Scientist: How does a nanobody grip a largely helical surface where greasy side chains sit among lysines and acids? That is the problem posed by this site on a GYD domain-containing protein from Pseudomonadota.

The target is: MSYVTVSNWNLESWDDSMLGIAQDKFVPMIQALGATTVSMVRTGDLSMMVVTHYPDGETAKIAAEKISEIRSEAAAEFSMSLVSVQAGEVLASG

The starting nanobody is: EVQLVESGGGLVQTGDSLRLSCAASGSISSAFGMAWFRQAPGKQRELVARVFKSGSTDYADFAKVRFTISRDTAKQTVYLQMSSLRPEDTAVYYCAVFEGLDVYWGQGTQVTVSS

Backbone model:
């Protein structure tokens, strides 16, 4: 069963360089840990969501420690704070 | 400091095969993964294939049947064997090495598949 994590973030400000760094560093790194897709979604003027798909919960579990490190680095670098993390098995999709 | 150099790209015809190489100039023994990505004109960069530190491999759906990633640990080199090439495979192909909280990118190698 595929598995999804969702993290929600507040930003102090929007940094134009953030997208480039995410595309060239953070997204590829998460994919290298076994994610099948990674989406960074703007949810408000100063908020965003990161949605990560994995092929299964075991892959997500193995990635979790490194993902936590990545989140800490991104938070410090871009002056943003983690609001919540939700995760679960995908029950239905199309 | 790790530098990556891709090679093996070129102009080929539909149905041809190509082997891309990515050679590292520094130690990559602590890398947790290596991968090939590609970027076609006007499109976002997309994962093609990855190899984990364990030696396990994984592929994007479009690559599963036609492409094979491998590595030669002694030579610190990553390969992408591409077969049955199609015009939609035309792109710049990049290798990447992931170590700690850093990513190292190569300069890219152009693959052009004529119809």
């Amino acid at each position: 069963m595929s598995y999804v994590t969702v993290s929600n973030w507040n930003l102090e400000s929007w940094d134009d360089s953030m997208l480039g760094i995410a595309q060239d560093k953070f997204v590829p790194m998460i994919q290298a840990l076994g994610a099948t897709t990674v989406s960074m979604v703007r949810t408000g003027d100063l908020s965003m969501m990161v949605v990560t798909h994995y092929p299964d919960g075991e892959t997500a579990k193995i990635a979790a420690e490194k993902i936590s490190e990545i989140r800490s680095e991104a938070a410090a670098e871009f002056s943003m704070s983690l609001v919540s993390v939700q995760a679960g098995e995908v029950l239905a999709s199309g | 400091e790790v530098q990556l150099v891709e090679s093996g790209g070129g102009l080929v015809q539909t149905g041809d095969s190509l082997r891309l190489s990515c050679a590292a100039s520094g130690s990559i023994s602590s890398a947790f993964g290596m991968a090939w990505f590609r970027q076609a004109p006007g499109k976002q960069r997309e994962l093609v294939a990855r190899v984990f530190k364990s030696g396990s491999t994984d592929y994007a759906d479009f690559a599963k049947v036609r492409f094979t990633i491998s590595r030669d640990t002694a030579k610190q080199t990553v390969y992408l064997q591409m077969s049955s090439l199609r015009p939609e495979d035309t792109a710049v192909y990049y290798c990447a090495v992931f170590e700690g909280l850093d990513v190292y990118w190569g300069q890219g190698t152009q693959v052009t598949v004529s119809s």

Colleague: It has to cover the nonpolar parts without burying unpaired charges. Every structure and outcome here is a computed prediction, untested by experiment. Numbering runs sequentially along each chain, with no antibody scheme.

At the start, binder Phe32, Phe37, Phe52 and Phe98 cover the target between Pro28 and Gly34, and binder Leu101 reaches a second helix around Ile70. Binder Arg50 hydrogen-bonds to the target backbone, while framework Arg45 and Trp105 engage target Asp24. Each variant is compared with the baseline, the best design so far.

Scientist: Does the nanobody bind better with L101Y and D102Y in CDR3?

Colleague: No, it is predicted to bind far worse. Binder Leu101 lies against target Glu69, Ile70 and Glu73, while binder Asp102 grazes target Met29. With two tyrosines, no reliable pose emerges. Bulk may be the trouble, but neither swap is isolated.

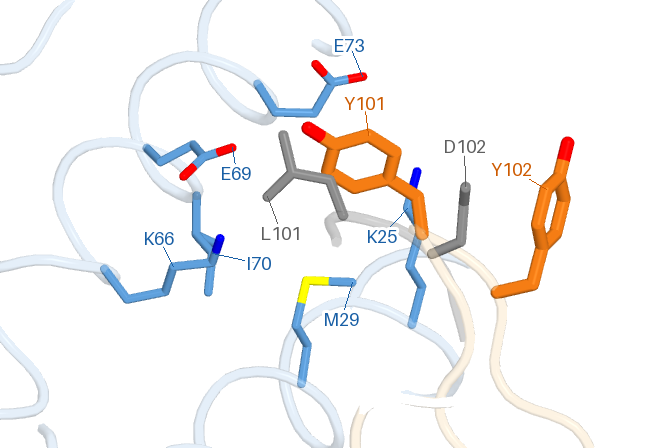
L101Y and D102Y near target Met29, Glu69, Ile70 and Glu73, with old side chains gray, new ones orange and target residues blue. These views use one predicted model apiece and draw its polar contacts as dashes; the text counts only contacts that most of the models share.

Scientist: Is binding preserved with D58G in CDR2?

Colleague: Preserved and improved, the prediction says, so this becomes the baseline. Neither residue steadily touches the target, suggesting an indirect effect. Among other shifts, binder Leu47 gains contact with target Gln31, and binder Arg50 trades a hydrogen bond to the backbone of target Gln31 for one to that of Ala32.

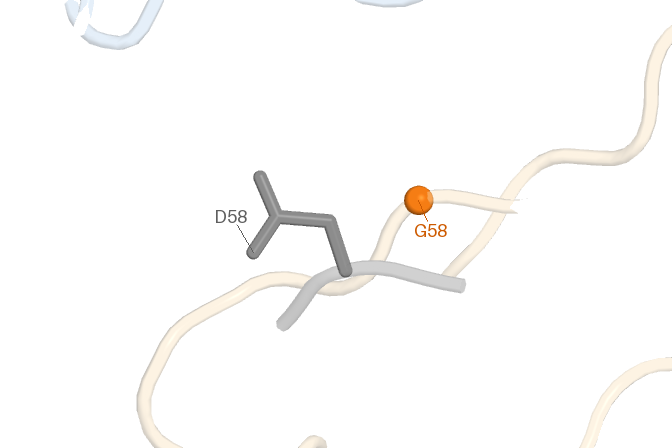
D58G, with no target residue close enough to draw.

Scientist: Does a variant with R50K in CDR2, plus L101D and V103Q in CDR3, bind more tightly than the baseline?

Colleague: No, far less tightly in the prediction, with no dependable pose. The swaps alter Arg50's hydrogen-bonding group, put an acid near target Glu69 and Glu73, and replace the valine resting on target Lys25. Any could contribute.

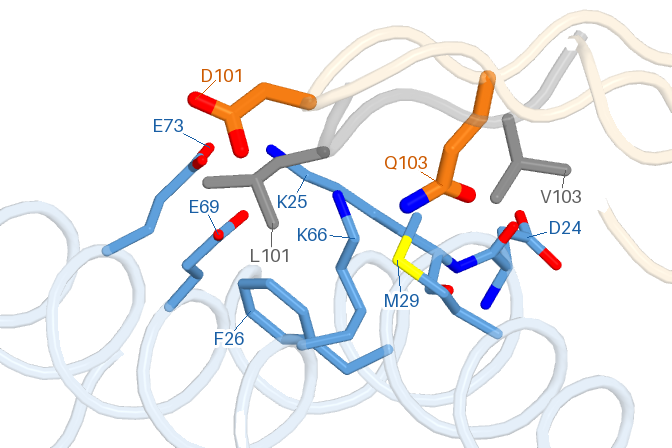
L101D and V103Q overlaid on the earlier design's pose, near target Lys25, Glu69 and Glu73.

Scientist: Tell me whether F52M in CDR2 with G100S in CDR3 hurts or helps.

Colleague: Neither: predicted binding is about the same, and the baseline stays. Methionine only brushes target Ala32 and Leu33, where phenylalanine sits snugly. Binder Ser100 keeps the backbone hydrogen bond to target Lys66, and binder Leu101 gains one to target Lys25, so gains may balance losses.

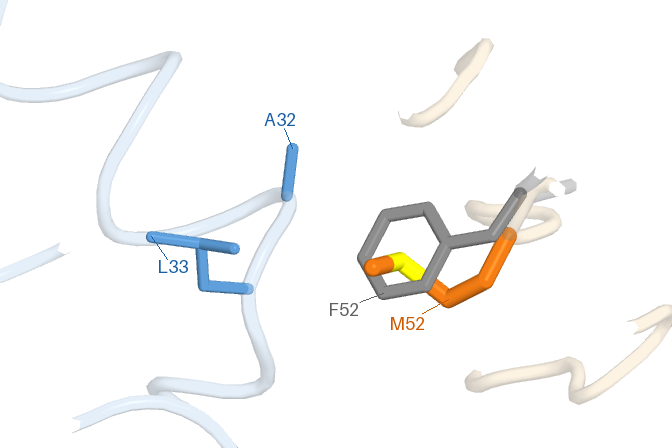
F52M beside target Ala32 and Leu33.

Scientist: Is binding better with R50K and, in CDR3, F98W?

Colleague: No, it is computed to be far worse, and the placement becomes uncertain. Binder Phe98 fits against target Pro28, Met29 and Ala32, where tryptophan may be too large. Lysine may also fail to reproduce arginine's backbone hydrogen bond.

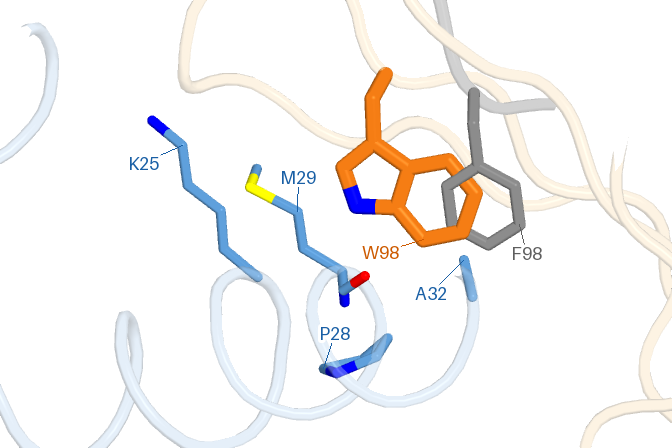
F98W among target Lys25, Pro28, Met29 and Ala32.

Scientist: Does binding hold up with L101F and V103S?

Colleague: No, predicted binding is greatly reduced. Phenylalanine meets the same target residues as leucine, but serine gives up valine's contact with target Lys25. Binder Arg45 also loses its salt bridge to target Asp24, and binder Arg50 its hydrogen bond to target Ala32, so the disturbance seems to spread beyond CDR3.

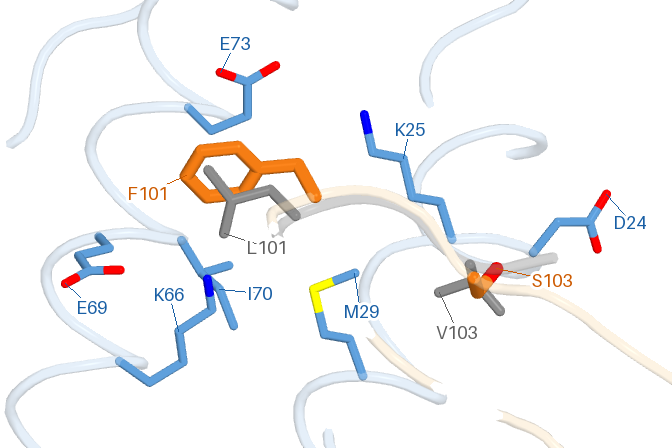
L101F and V103S near target Asp24, Lys25, Glu69, Ile70 and Glu73.

Scientist: Does F32I in CDR1, with F52N and G100I, give a tighter grip?

Colleague: No, a far weaker one is predicted, with no trustworthy pose. Two binder rings disappear, one from target Met29 and Lys66, the other from target Ala32 and Leu33. A flexible glycine also becomes branched, and these effects can't be separated.

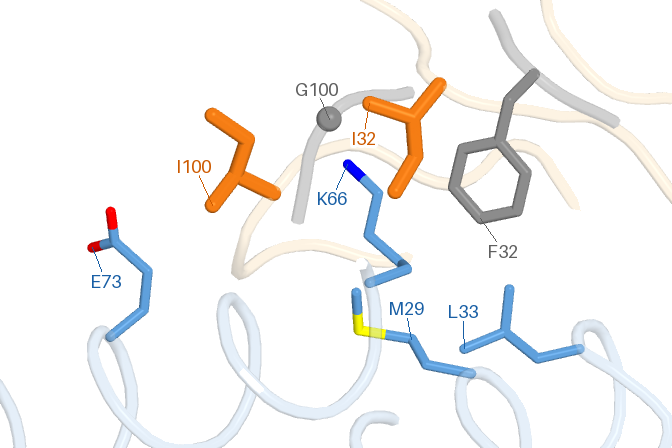
G100I and F32I near target Met29, Leu33, Lys66 and Glu73.

Scientist: Does G100S alone hurt or help?

Colleague: It hurts predicted binding. The backbone hydrogen bond to target Lys66 remains, so the contacts don't explain the drop. Since the pairing with F52M comes out level, methionine may compensate there.

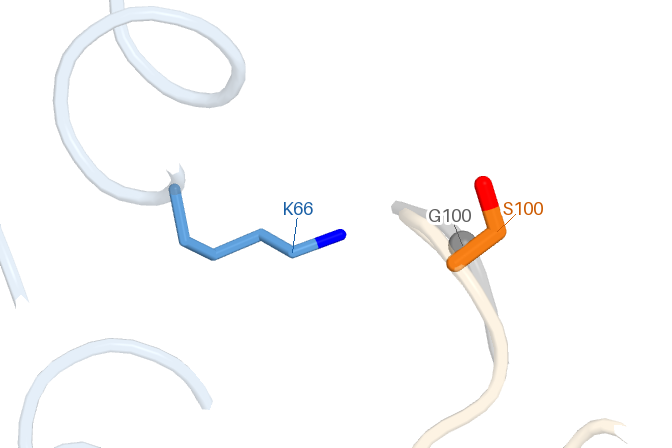
G100S beside target Lys66.

Scientist: Does it bind better with F52E, plus E99K and G100D in CDR3?

Colleague: Yes, better by prediction, and all three enter the baseline. Binder Glu52 only skims target Ala32, neither Lys99 nor Asp100 steadily touches the target, and the hydrogen bond to target Lys66 goes. However, binder Phe32 regains target Leu33, and binder Arg50 regains target Gly34. The loops may settle more favorably, but no single swap earns the credit.

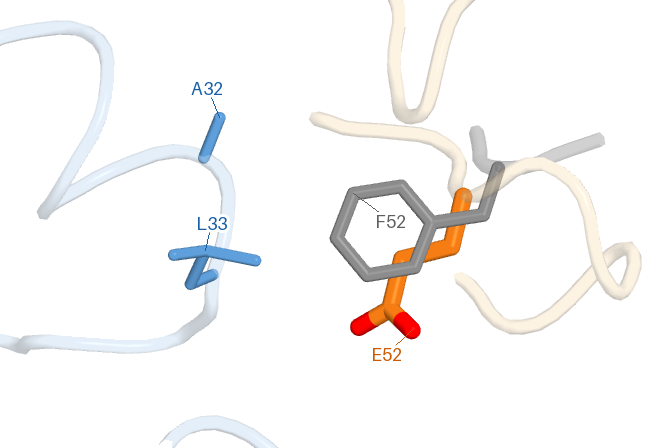
F52E beside target Ala32 and Leu33.

Scientist: Is binding preserved in the F32Y, L101I and V103R variant?

Colleague: No, it is predicted to fall sharply, leaving no clear pose. Binder Phe32 contacts target Met29, Leu33 and Lys66, where an added hydroxyl might fit poorly. Isoleucine reshapes the contact with target Ile70, and arginine brings positive charge toward target Lys25.

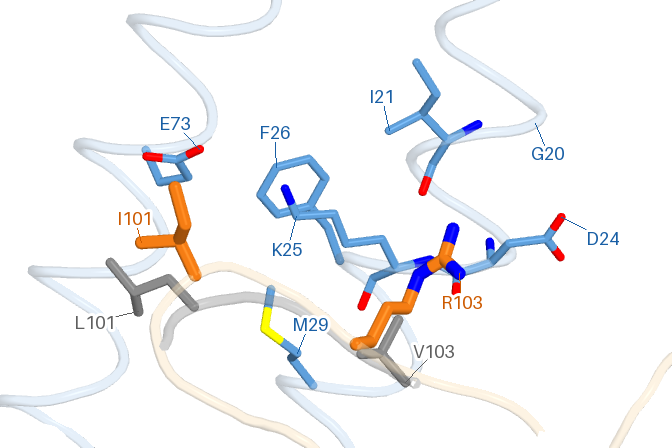
L101I and V103R overlaid on the earlier design's pose, near target Asp24, Lys25, Met29 and Glu73.

Scientist: Does the L101P and D102E variant bind more tightly than the baseline?

Colleague: No, less tightly, as modelled. Binder Pro101 makes a backbone hydrogen bond to target Lys25 but abandons target Glu69 and Ile70. Binder Glu102 stays peripheral, while binder Asp100 now lies near target Glu69 and Glu73. Lost packing and charge repulsion are both plausible costs.

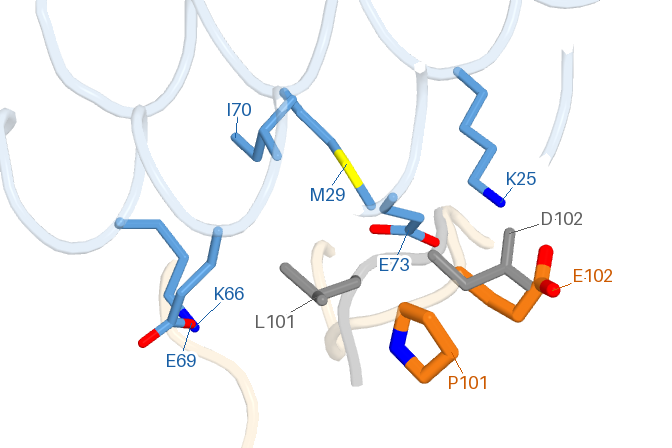
L101P and D102E near target Lys25, Met29, Glu69, Ile70 and Glu73.

Scientist: Say whether G33L in CDR1 hurts or helps.

Colleague: It is predicted to hurt. Unlike glycine, the new leucine reaches target Ala32 and Leu33. Yet despite further gains elsewhere, binder Phe32 loses target Leu33, and binder Arg50 loses target Gly34. A side chain this large may displace its neighbors.

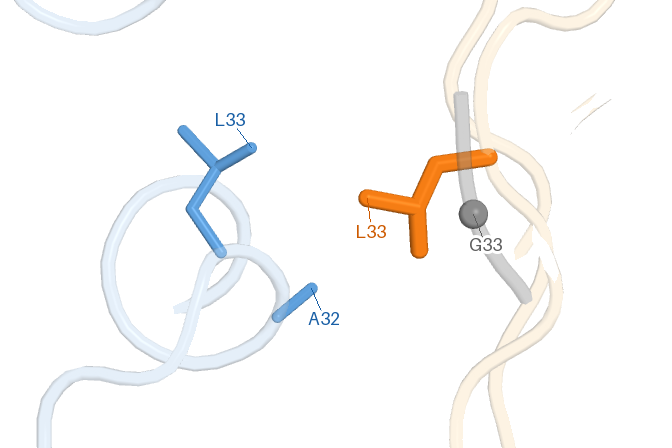
The binder's G33L beside target Ala32 and Leu33.

Scientist: Is binding better with F32Q, F98G and L101P?

Colleague: No, it is expected to be far worse, and no convincing pose remains. Both binder rings on target Met29 vanish, along with the leucine on target Ile70, probably stripping out much of the nonpolar core.

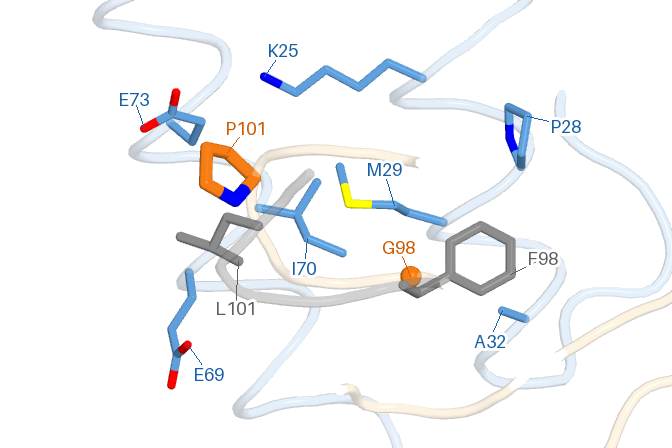
L101P and F98G overlaid on the earlier design's pose, near target Pro28, Met29, Ala32 and Ile70.

Scientist: Is binding maintained with F32D, F98I and D102V?

Colleague: No, computed binding drops steeply. Binder Asp32 forms a salt bridge with target Lys66 but loses the ring's contacts with target Met29 and Leu33. Binder Ile98 keeps target Met29 and Ala32 but misses Pro28, and binder Val102 hardly engages. The new charge pair apparently can't repay the lost packing.

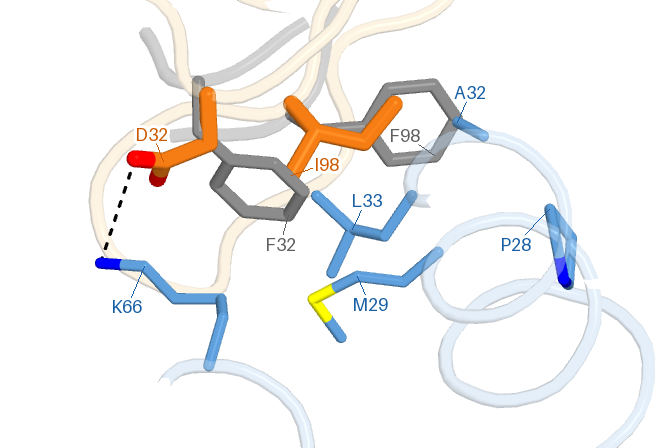
F32D and F98I among target Pro28, Met29, Ala32, Leu33 and Lys66.

Scientist: Do F98L, L101A and D102Y make it bind more tightly?

Colleague: No, far less tightly by prediction, with the pose unresolved. Smaller side chains at binder positions 98 and 101 may leave gaps over target Pro28 and Ile70, although the tyrosine could contribute too.

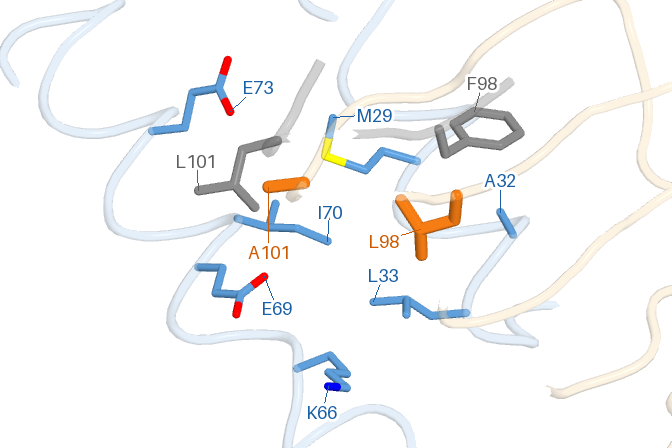
L101A and F98L near target Met29, Ala32, Glu69 and Ile70.

Scientist: Does D102I by itself help or hurt?

Colleague: It hurts, according to the prediction. Aspartate lightly touches target Lys25 and Met29, and isoleucine only Met29. That small change explains little, though an acid may suit this edge near a lysine better than a greasy group does.

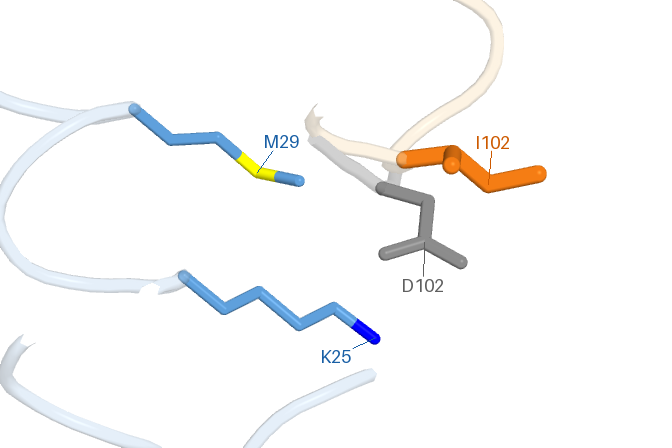
D102I beside target Lys25 and Met29.

Scientist: Does the nanobody bind better with L101S?

Colleague: No, predicted binding is worse. Serine leaves target Glu69 and Ile70, instead touching Glu73 and making a backbone hydrogen bond to Lys25. Binder Asp100 gains a backbone hydrogen bond to target Lys66, and binder Asp102 a salt bridge to target Lys25. This lone swap suggests that leucine's packing outweighs those polar gains.

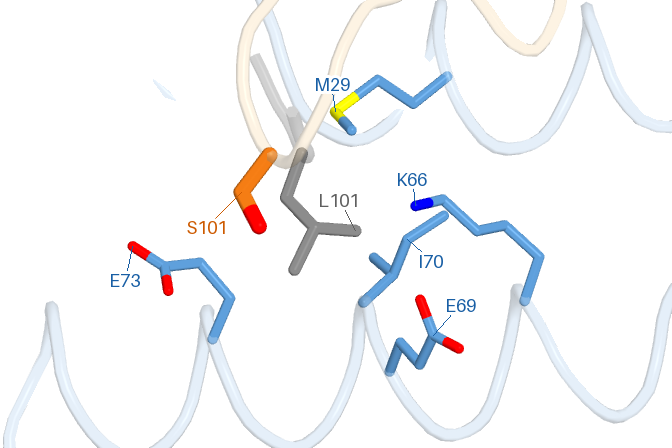
L101S near target Lys66, Glu69, Ile70 and Glu73.

Scientist: Is binding preserved with G33A and M34L in CDR1?

Colleague: Preserved and improved in the prediction, so both are carried forward. Binder Ala33 adds a contact with target Ala32, while binder position 34 makes no lasting contact before or after. A methyl may fill space that leucine at 33 overfills, though M34L could share the credit.

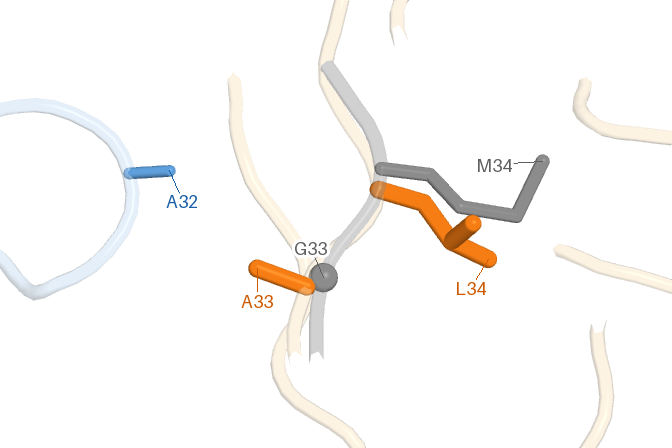
The binder's G33A and M34L near target Ala32.

Scientist: Does the R50V variant bind more tightly than this baseline?

Colleague: No, it is modelled to bind less tightly. Valine still touches target Ala32 but loses the hydrogen bond to its backbone and the contact with target Gly34. Binder Ala33 also slips off target Ala32. Arginine's reach and hydrogen-bond donors both seem useful here.

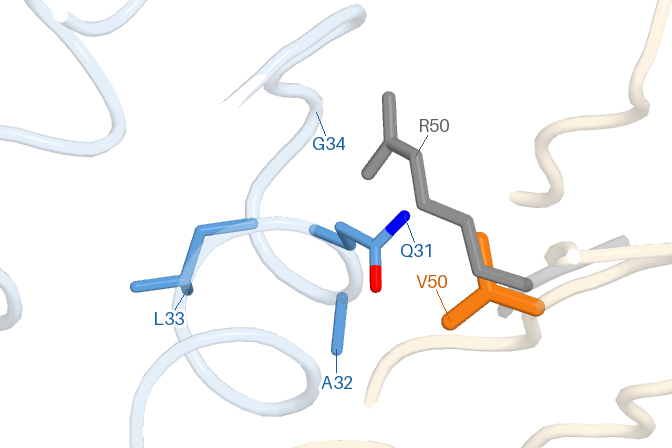
R50V beside target Gln31, Ala32, Leu33 and Gly34.

Scientist: Which design comes out best overall?

Colleague: The one carrying G33A, M34L, F52E, D58G, E99K and G100D. It is predicted to bind far better than the start, with a confidently modelled interface.

Its sequence is: EVQLVESGGGLVQTGDSLRLSCAASGSISSAFALAWFRQAPGKQRELVARVEKSGSTGYADFAKVRFTISRDTAKQTVYLQMSSLRPEDTAVYYCAVFKDLDVYWGQGTQVTVSS

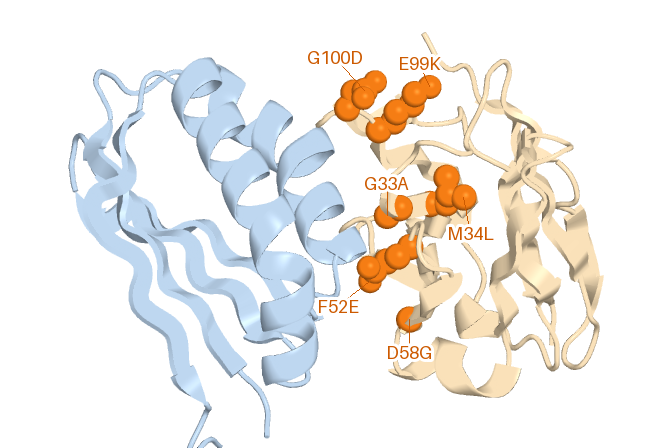
The whole final complex, with the target pale blue, the binder pale orange and side chains that differ from the start as orange spheres.

Scientist: So what does this target want from a binder?

Colleague: The predictions favor a closely fitted nonpolar core: binder Phe32 and Phe98 over target Pro28, Met29, Ala32 and Leu33, and binder Leu101 against target Glu69 and Ile70. Every variant replacing one of these fares worse, though only Leu101 is changed alone. Binder Val103 on target Lys25 also looks worth keeping, again judging from combined swaps.

Around that core, they favor a long hydrogen-bond donor, Arg50, reaching the target backbone, a small alanine at binder position 33 alongside Leu34, and aspartate at 102. Framework Phe37, Arg45 and Trp105 hold the target's Asp24 and Pro28 edge, but no swap tests them. Binder position 52 can do without its ring in some combinations, and positions outside the contact surface, such as 58, can matter.

They disfavor a bulky residue at binder position 33, a greasy one at 102, and trading core packing for extra hydrogen bonds or salt bridges.